# Nanobody variants against a Bacillales helix-turn-helix transcriptional regulator

The target is a helix-turn-helix transcriptional regulator from Bacillales.

Target sequence: MMNEYCDAVIKNSTRHLSPVVKKAVDYIHLHLDHSLSLNEIAAILHVNSSHLSRKFKQDMNMTIIDYINQRRVEEAKLYLQRGNISITEIAFMVGFNDLNYFTRVFKKFTSFTPSQYMKSEQDI

Starting nanobody binder, numbered sequentially along the chain: EVQLVESGGGLVQPGGSLRLSCAASGYSVSEMRIGWYRQAPGKGREFVAAIRRDGNTLYADSVKGRFTISRDNSKNTVYLQMNSLRAEDTAVYYCAAYLRRELGIDYWGQGTQVTVSS

The two are predicted to dock like this:
Amino acid sequence: MMNEYCDAVIKNSTRHLSPVVKKAVDYIHLHLDHSLSLNEIAAILHVNSSHLSRKFKQDMNMTIIDYINQRRVEEAKLYLQRGNISITEIAFMVGFNDLNYFTRVFKKFTSFTPSQYMKSEQDI
Amino acid sequence: EVQLVESGGGLVQPGGSLRLSCAASGYSVSEMRIGWYRQAPGKGREFVAAIRRDGNTLYADSVKGRFTISRDNSKNTVYLQMNSLRAEDTAVYYCAAYLRRELGIDYWGQGTQVTVSS
């Protein structure tokens, strides 16, 4: 389930979304744990990938890849709060294929490694 | 209601093979994140292998190269092929499913015993 703060930000942004970007967002949400790339999403939507990339960044103020990663990190936080699933499993479950990449992305968006985040949540 | 039923366990000599099955009902395995876990008596649950909706797989280091997880959507079943079995693989094996939309809910089978006698 999406974070209520993230929901509010998305709703404000969707007032200006082009149809292609709205379709891309919907597709990403449905397939978040799949291997996703700009080219694959553009192919599914029957649009040019450069066009999608430009419109997405224009409308969302971030790249498609950063958006996918941000959403995956938000879902990973929910698993980390449970504390019963390893960090390697969590990364896999939310769509990452590389633990080191997951750790780097997680730190980019949260300022903590997944391990640091899990320990701070369980202390609280 | 989602139900998971494991089968295929048994007694096997070291170096032998078994194939475990996890038959699902109430939901399509193609829409599940399914994993295999094992628990030896008096020990905690240990991750073994998982398969995602897109077909990608993950293995615990202790089983890489020996175990293979797979999915057959037509039989609504996930398999764990276990080769080169060792005494340390002795455990009750469970399959478990996580639905993305239900992060706080996980579904578990009742388990199947695997015994590797030395």

All structures and binding outcomes here are computed predictions, not measurements.

## CDR3 and the neighbouring loops

Changing binder Arg100 to Asn, in CDR3, leaves predicted binding about the same as in the starting design. The arginine forms a salt bridge with target Glu75, hydrogen bonds to the backbone of target His29 and rests against target Leu32. The shorter asparagine holds no lasting contact, and binder Leu103 also loses its packing. These losses have no evident net cost, and the starting design remains the running best.

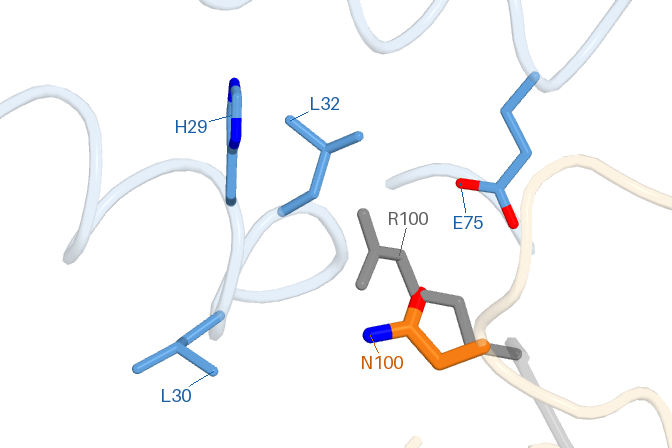
Binder Arg100 to Asn near target His29, Leu30, Leu32 and Glu75, with the old side chain gray, the new one orange and target residues blue. Each close-up shows one of several predicted models, with close polar atoms joined by dashes; some don't hold up in repeat predictions, and the text doesn't count them.

A variant combining binder Arg33 to Asn in CDR1 with Asp54 to Gln and Asn56 to Thr in CDR2 is predicted to impair binding severely. In the running best, binder Arg33 forms salt bridges with target Asp33 and Glu75, while both CDR2 residues hydrogen bond to target Ser35. The variant cannot be placed reliably on the target, so its contacts are unknown, and no single change can be blamed.

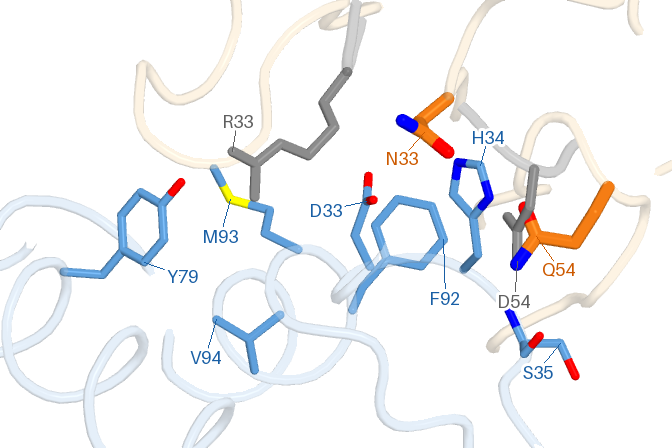
Binder Asp54 to Gln and Arg33 to Asn, with target residues including Asp33, His34, Ser35, Tyr79 and Met93.

With binder Ile105 to Lys, in CDR3, computed binding goes up. The isoleucine has no stable contact, and the lysine only grazes target Arg82. Nearby, the backbone hydrogen bond to that arginine passes from binder Leu103 to Gly104. A small loop adjustment, or a polar residue better suited to solvent, may be responsible, since direct contacts do not explain the gain. This variant becomes the running best.

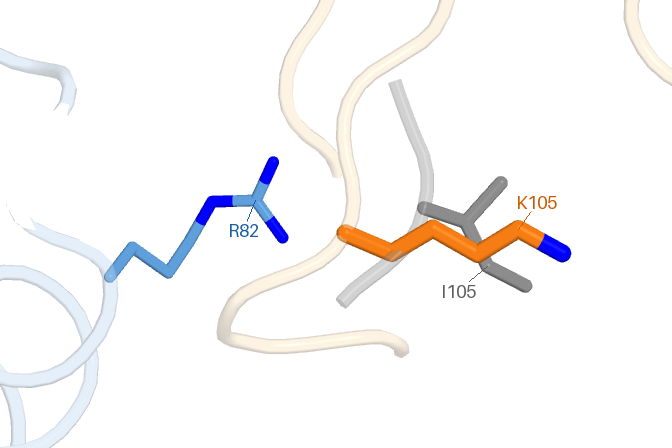
Binder Ile105 to Lys beside target Arg82.

## CDR2 and its surroundings

Binder Asp54 to Asn sends computed binding sharply down. The aspartate lies against target His34 and hydrogen bonds to both the backbone and side chain of target Ser35. Asparagine is almost the same size, yet the variant has no dependable docked arrangement. This suggests that the site needs the negative charge, or the two hydrogen-bond acceptors, of a carboxylate.

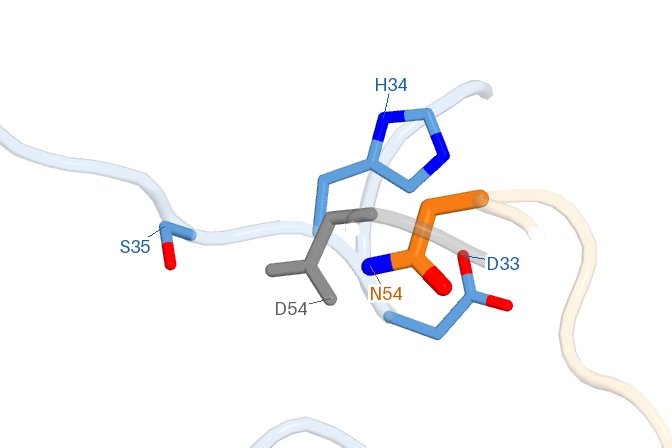
Binder Asp54 to Asn with target Asp33, His34 and Ser35.

Changing binder Asp54 to Glu is predicted to impair binding. Glutamate retains the contacts with target His34 and Ser35 and adds packing against the serine, although binder Arg53 no longer lies against target Asp33. The loss is smaller than with asparagine, consistent with a site that prefers a carboxylate but accommodates the extra methylene poorly. Binder Asp54 is retained.

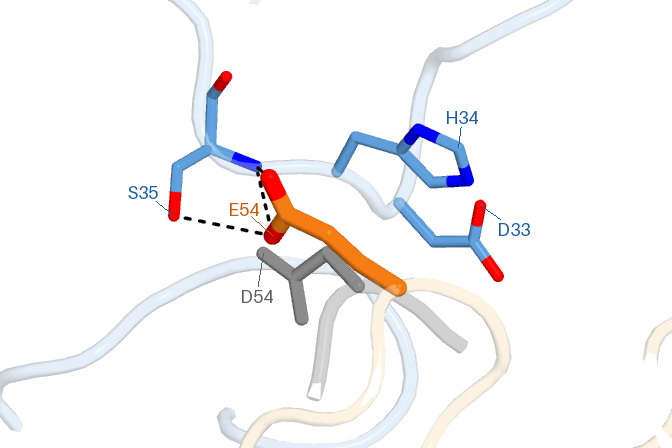
Binder Asp54 to Glu with target Asp33, His34 and Ser35.

For binder Arg53 to Tyr, predicted binding falls steeply. The arginine forms a salt bridge with target Asp33 and reaches the backbone of target Leu30 with a hydrogen bond. Tyrosine makes neither interaction and simply leans on target His34. A neutral ring is probably a poor substitute for a long, positively charged donor beside this acidic residue.

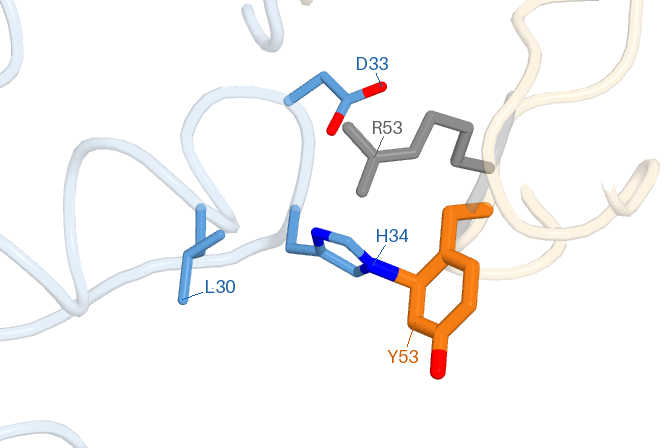
Binder Arg53 to Tyr near target Leu30, Asp33 and His34.

Together, binder Asp54 to Gln, Leu58 to Gln and Leu103 to His are predicted to impair binding greatly. The changes remove the CDR2 carboxylate and put polar groups in place of two leucines, one covering target Phe92 and the other target Glu75, Leu78 and Tyr79. No trustworthy complex emerges. Losing the carboxylate might be sufficient, given the asparagine result, but the three effects are not separated.

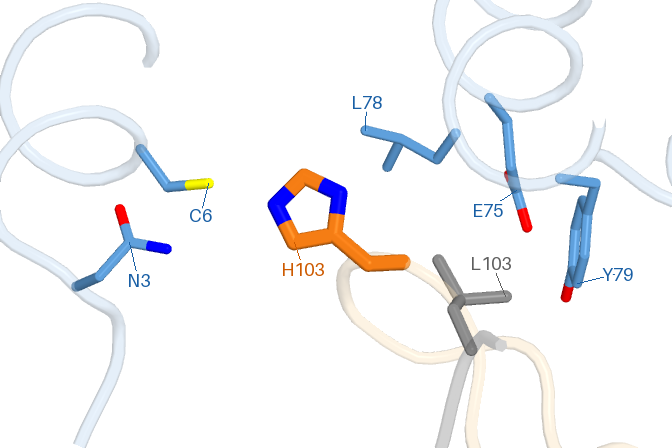
Binder Leu103 to His among target Asn3, Cys6, Glu75, Leu78 and Tyr79.

## The loops facing target Asp33, Glu75 and Met93

Changing binder Tyr98 to Arg, in CDR3, is predicted to improve binding. Both side chains contact target Ile85 and Met93, so the aliphatic stem of arginine may stand in for the ring. The backbone hydrogen bond to target Arg82 returns from binder Gly104 to Leu103. The new positive charge also lies near that target arginine, which would ordinarily be unfavorable, so the contacts leave the gain unexplained. The running best now carries Arg98 and Lys105.

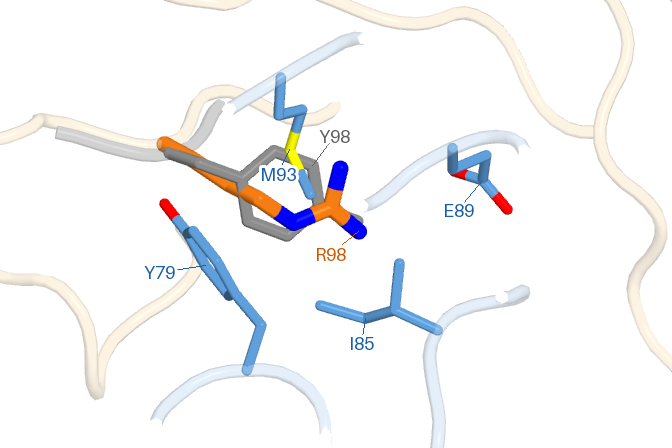
Binder Tyr98 to Arg with target Tyr79, Ile85, Glu89 and Met93.

With binder Arg100 to Trp, computed binding goes down. The indole lies against target Leu32, Asp33 and Glu75, but the arginine's bonds to target Glu75 and His29 are gone. Binder Arg33 also loses its salt bridge to target Asp33. Because asparagine at binder position 100 is tolerated in the starting design, disturbance by the bulky ring is a likelier cause than the missing charge alone.

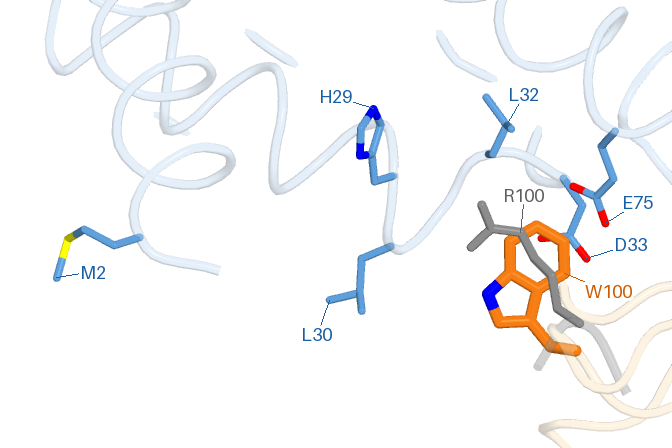
Binder Arg100 to Trp with target residues including His29, Leu32, Asp33 and Glu75.

A variant with binder Ala50 to Gly, Arg53 to His and Lys105 to Asn shows a large drop in computed binding. Glycine gives up most of the contact with target Phe92, histidine meets target His34 instead of pairing with target Asp33, and asparagine finds no regular partner. The binder shifts, and its Arg33 loses bonds to target Glu75 and Tyr79. The histidine behaves much like tyrosine at that position, though its share of the loss is unknown.

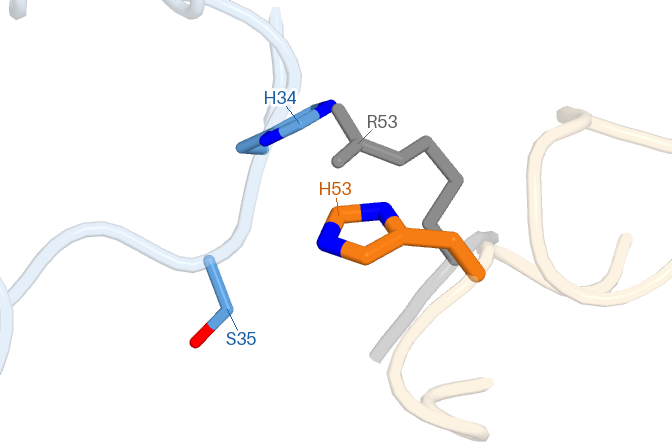
Binder Arg53 to His near target His34 and Ser35, with the old binder superposed on the new pose.

Combining binder Arg33 to Asn, Ile51 to Val and Arg100 to Gly is predicted to impair binding markedly. Both arginines' salt bridges to target Glu75 disappear, as does one to target Asp33. The asparagine only brushes target Asp33 and Met93, while the glycine backbone hydrogen bonds to target Tyr79. Binder position 51 remains marginal to target Phe92. Shortening two large interface residues at once plausibly leaves too little contact, although neither is isolated here.

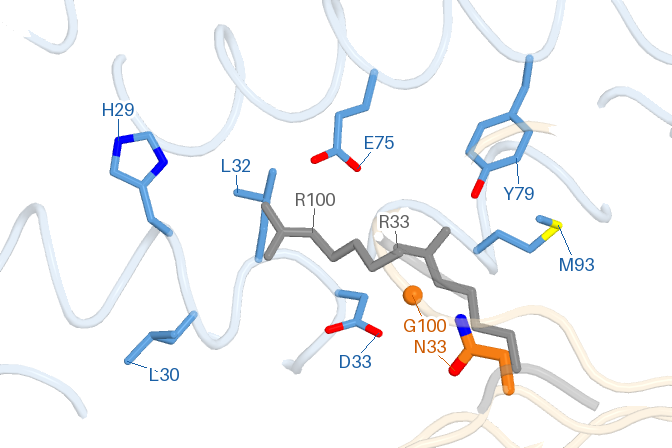
Binder Arg33 to Asn and Arg100 to Gly, with target residues including Asp33, Glu75, Tyr79 and Met93.

Binder Asp54 to Glu, Asn56 to Gly and Leu103 to Tyr together lower computed binding. Both CDR2 positions lose their hydrogen bonds to the side chain of target Ser35, and binder Arg52 loses one to the backbone of target Asp33. Tyrosine preserves the leucine's contacts and adds target Leu78, while binder Arg98 gains a salt bridge with target Glu89. These additions apparently fail to offset the thinner CDR2 network.

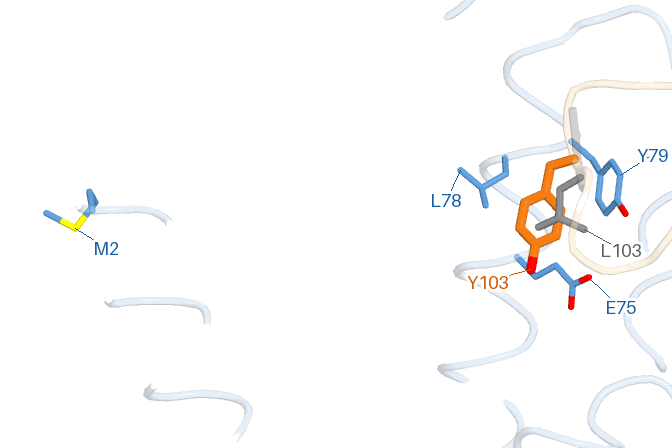
Binder Leu103 to Tyr beside target Met2, Glu75, Leu78 and Tyr79.

With binder Arg53 to Met, Arg98 to Ile and Leu103 to Ile, computed binding goes far down. Methionine touches target His34 but cannot reproduce the arginine's polar bonds to target Leu30 and Asp33. Both isoleucines stay engaged, binder Ile98 with target Tyr79 and Met93, and binder Ile103 with much the same surface as leucine. Removing binder Arg53 is a likely contributor, in line with its other replacements, but the CDR3 changes may also matter.

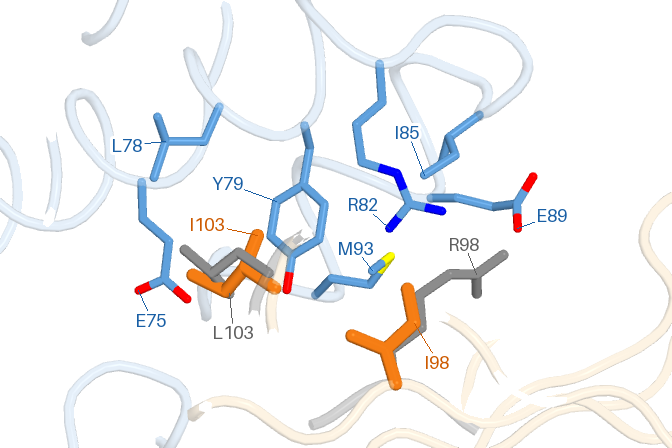
Binder Leu103 to Ile and Arg98 to Ile, with target residues including Glu75, Leu78, Tyr79, Arg82 and Met93.

## CDR1 and CDR2

Changing binder Asp54 to Tyr is predicted to impair binding severely. A large aromatic group replaces the compact acid that bonds to target Ser35, and the binder's placement becomes too uncertain to assign new contacts. As with asparagine and glutamate, the result points to a preference for a short carboxylate.

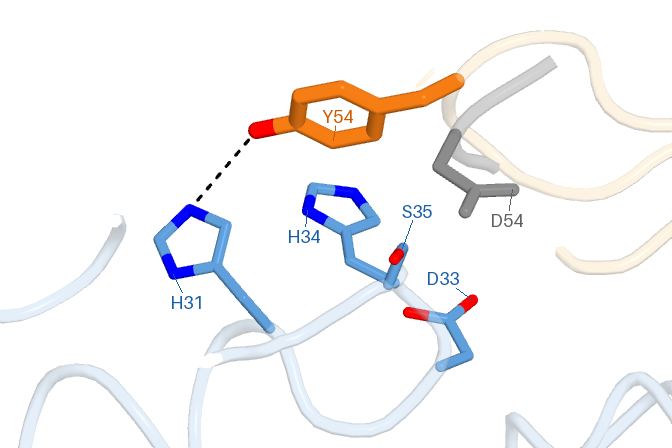
Binder Asp54 to Tyr near target His31, Asp33, His34 and Ser35.

Binder Ile34 to Val, in CDR1, leaves computed binding essentially unchanged. Neither side chain makes sustained contact with the target, which may be why trimming one carbon is tolerated. The adjacent binder Arg33 loses its salt bridge to target Glu75 and its packing against target Asp33 without apparent penalty. The running best stays as it is.

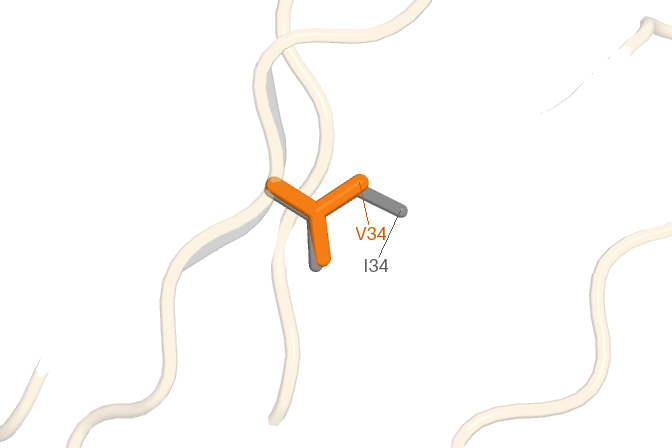
Binder Ile34 to Val, with no target residue near enough to be drawn.

For the combination of binder Arg52 to Trp, Leu58 to Glu and Arg100 to Thr, predicted binding drops sharply. Binder Arg52 normally hydrogen bonds to target Asn97 and the backbones of target Asp33, Phe92 and Phe96, a network that tryptophan's single donor is unlikely to replace. Glutamate introduces charge where leucine covers target Thr88 and Phe92, and threonine cannot form a salt bridge with target Glu75. With three changes and no reliable complex, these explanations remain tentative.

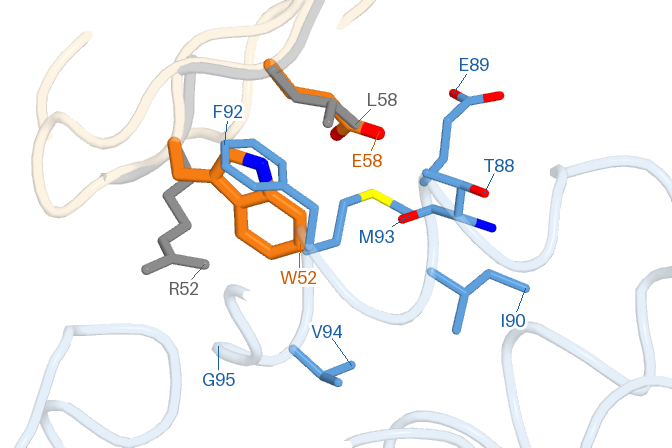
Binder Arg52 to Trp and Leu58 to Glu, superposed on the earlier design's pose, with target residues including Thr88, Glu89, Phe92 and Gly95.

## Around target Arg82 and Glu89

With binder Asp106 to Asn, in CDR3, computed binding goes down by a large margin. The aspartate forms a salt bridge with target Arg82, whereas the asparagine merely skims target Asn84. Some contacts with target Asp33 and Ser35 also lapse. Since the two side chains are similar in size, loss of the charge pair is the most plausible cause.

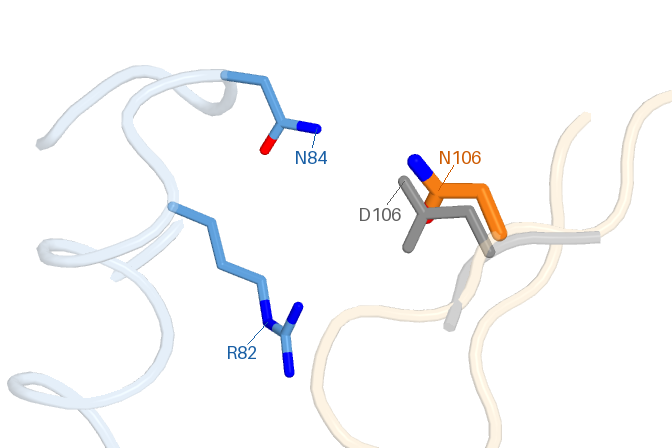
Binder Asp106 to Asn with target Arg82 and Asn84.

A variant combining binder Arg33 to Tyr, Ile34 to Val and Gly104 to Leu is predicted to improve binding. Tyrosine gives up the arginine's salt bridges, instead hydrogen bonding to target Glu89 and nestling against target Phe92 and Met93. Leucine supplies a side chain to rest on target Arg82, which glycine scarcely reaches. Valine has no persistent contact and is neutral alone, so the new packing at either or both of the other positions probably accounts for the gain. All three changes enter the running best.

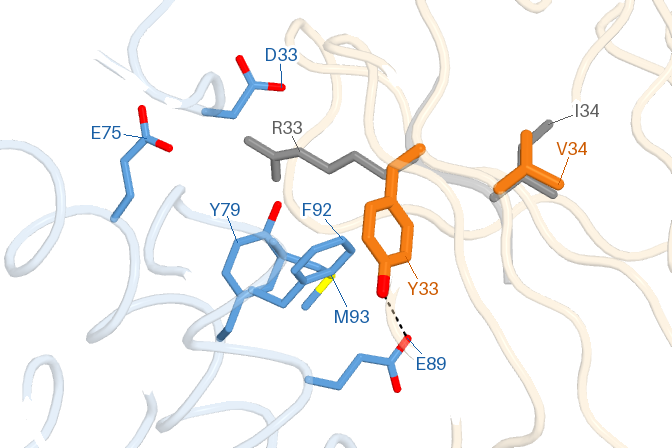
Binder Arg33 to Tyr and Ile34 to Val, with target Asp33, Glu75, Tyr79, Glu89, Phe92 and Met93.

## The whole interface

The best design overall carries Arg33 to Tyr, Ile34 to Val, Tyr98 to Arg, Gly104 to Leu and Ile105 to Lys. Its predicted binding is far better than that of the starting design, and its interface is modelled with confidence.

Final binder sequence: EVQLVESGGGLVQPGGSLRLSCAASGYSVSEMYVGWYRQAPGKGREFVAAIRRDGNTLYADSVKGRFTISRDNSKNTVYLQMNSLRAEDTAVYYCAARLRRELLKDYWGQGTQVTVSS

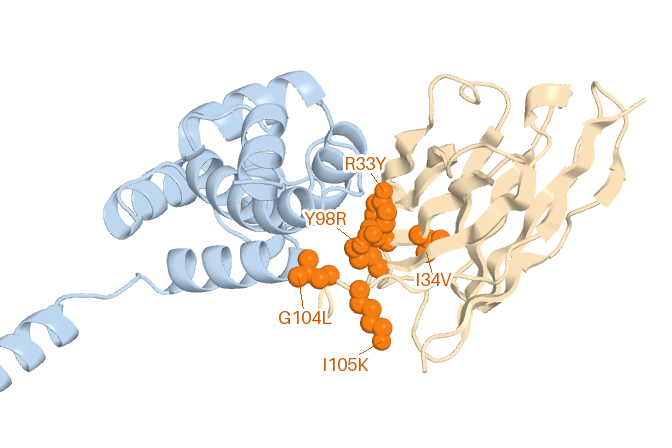
The final complex, with the target pale blue, the binder pale orange and side chains that differ from the start as orange spheres.

The predictions favor a precise polar network in CDR2. Binder Arg53 provides a long cation for target Asp33, and binder Asp54 a short carboxylate for target Ser35. Binder Arg52 bonds extensively to the target backbone and binder Asn56 to target Ser35, although neither is changed alone. In CDR3, the predictions favor an acid at binder position 106 to pair with target Arg82.

Around these anchors, the favored design uses aromatic and aliphatic side chains. Binder Tyr33 and framework Tyr37 hydrogen bond to target Glu89, with binder Phe47 alongside. Binder Tyr33, Leu58 and Arg98 together cover target Phe92 and Met93, while binder Leu103 and Leu104 cover target Glu75, Tyr79 and Arg82. Support for binder Tyr33 and Leu104 is joint, whereas binder Arg98 and Lys105 each improve computed binding as single changes, for less evident reasons.

The predictions argue against neutralizing binder positions 53, 54 or 106, lengthening the acid at 54, placing tryptophan at 100, or shortening 33 and 100 together. They do not favor every salt bridge equally: those of binder Arg33 and Arg100 can each be given up in some variants, whereas every variant that replaces binder Arg53 or Asp106 is predicted to bind far less well.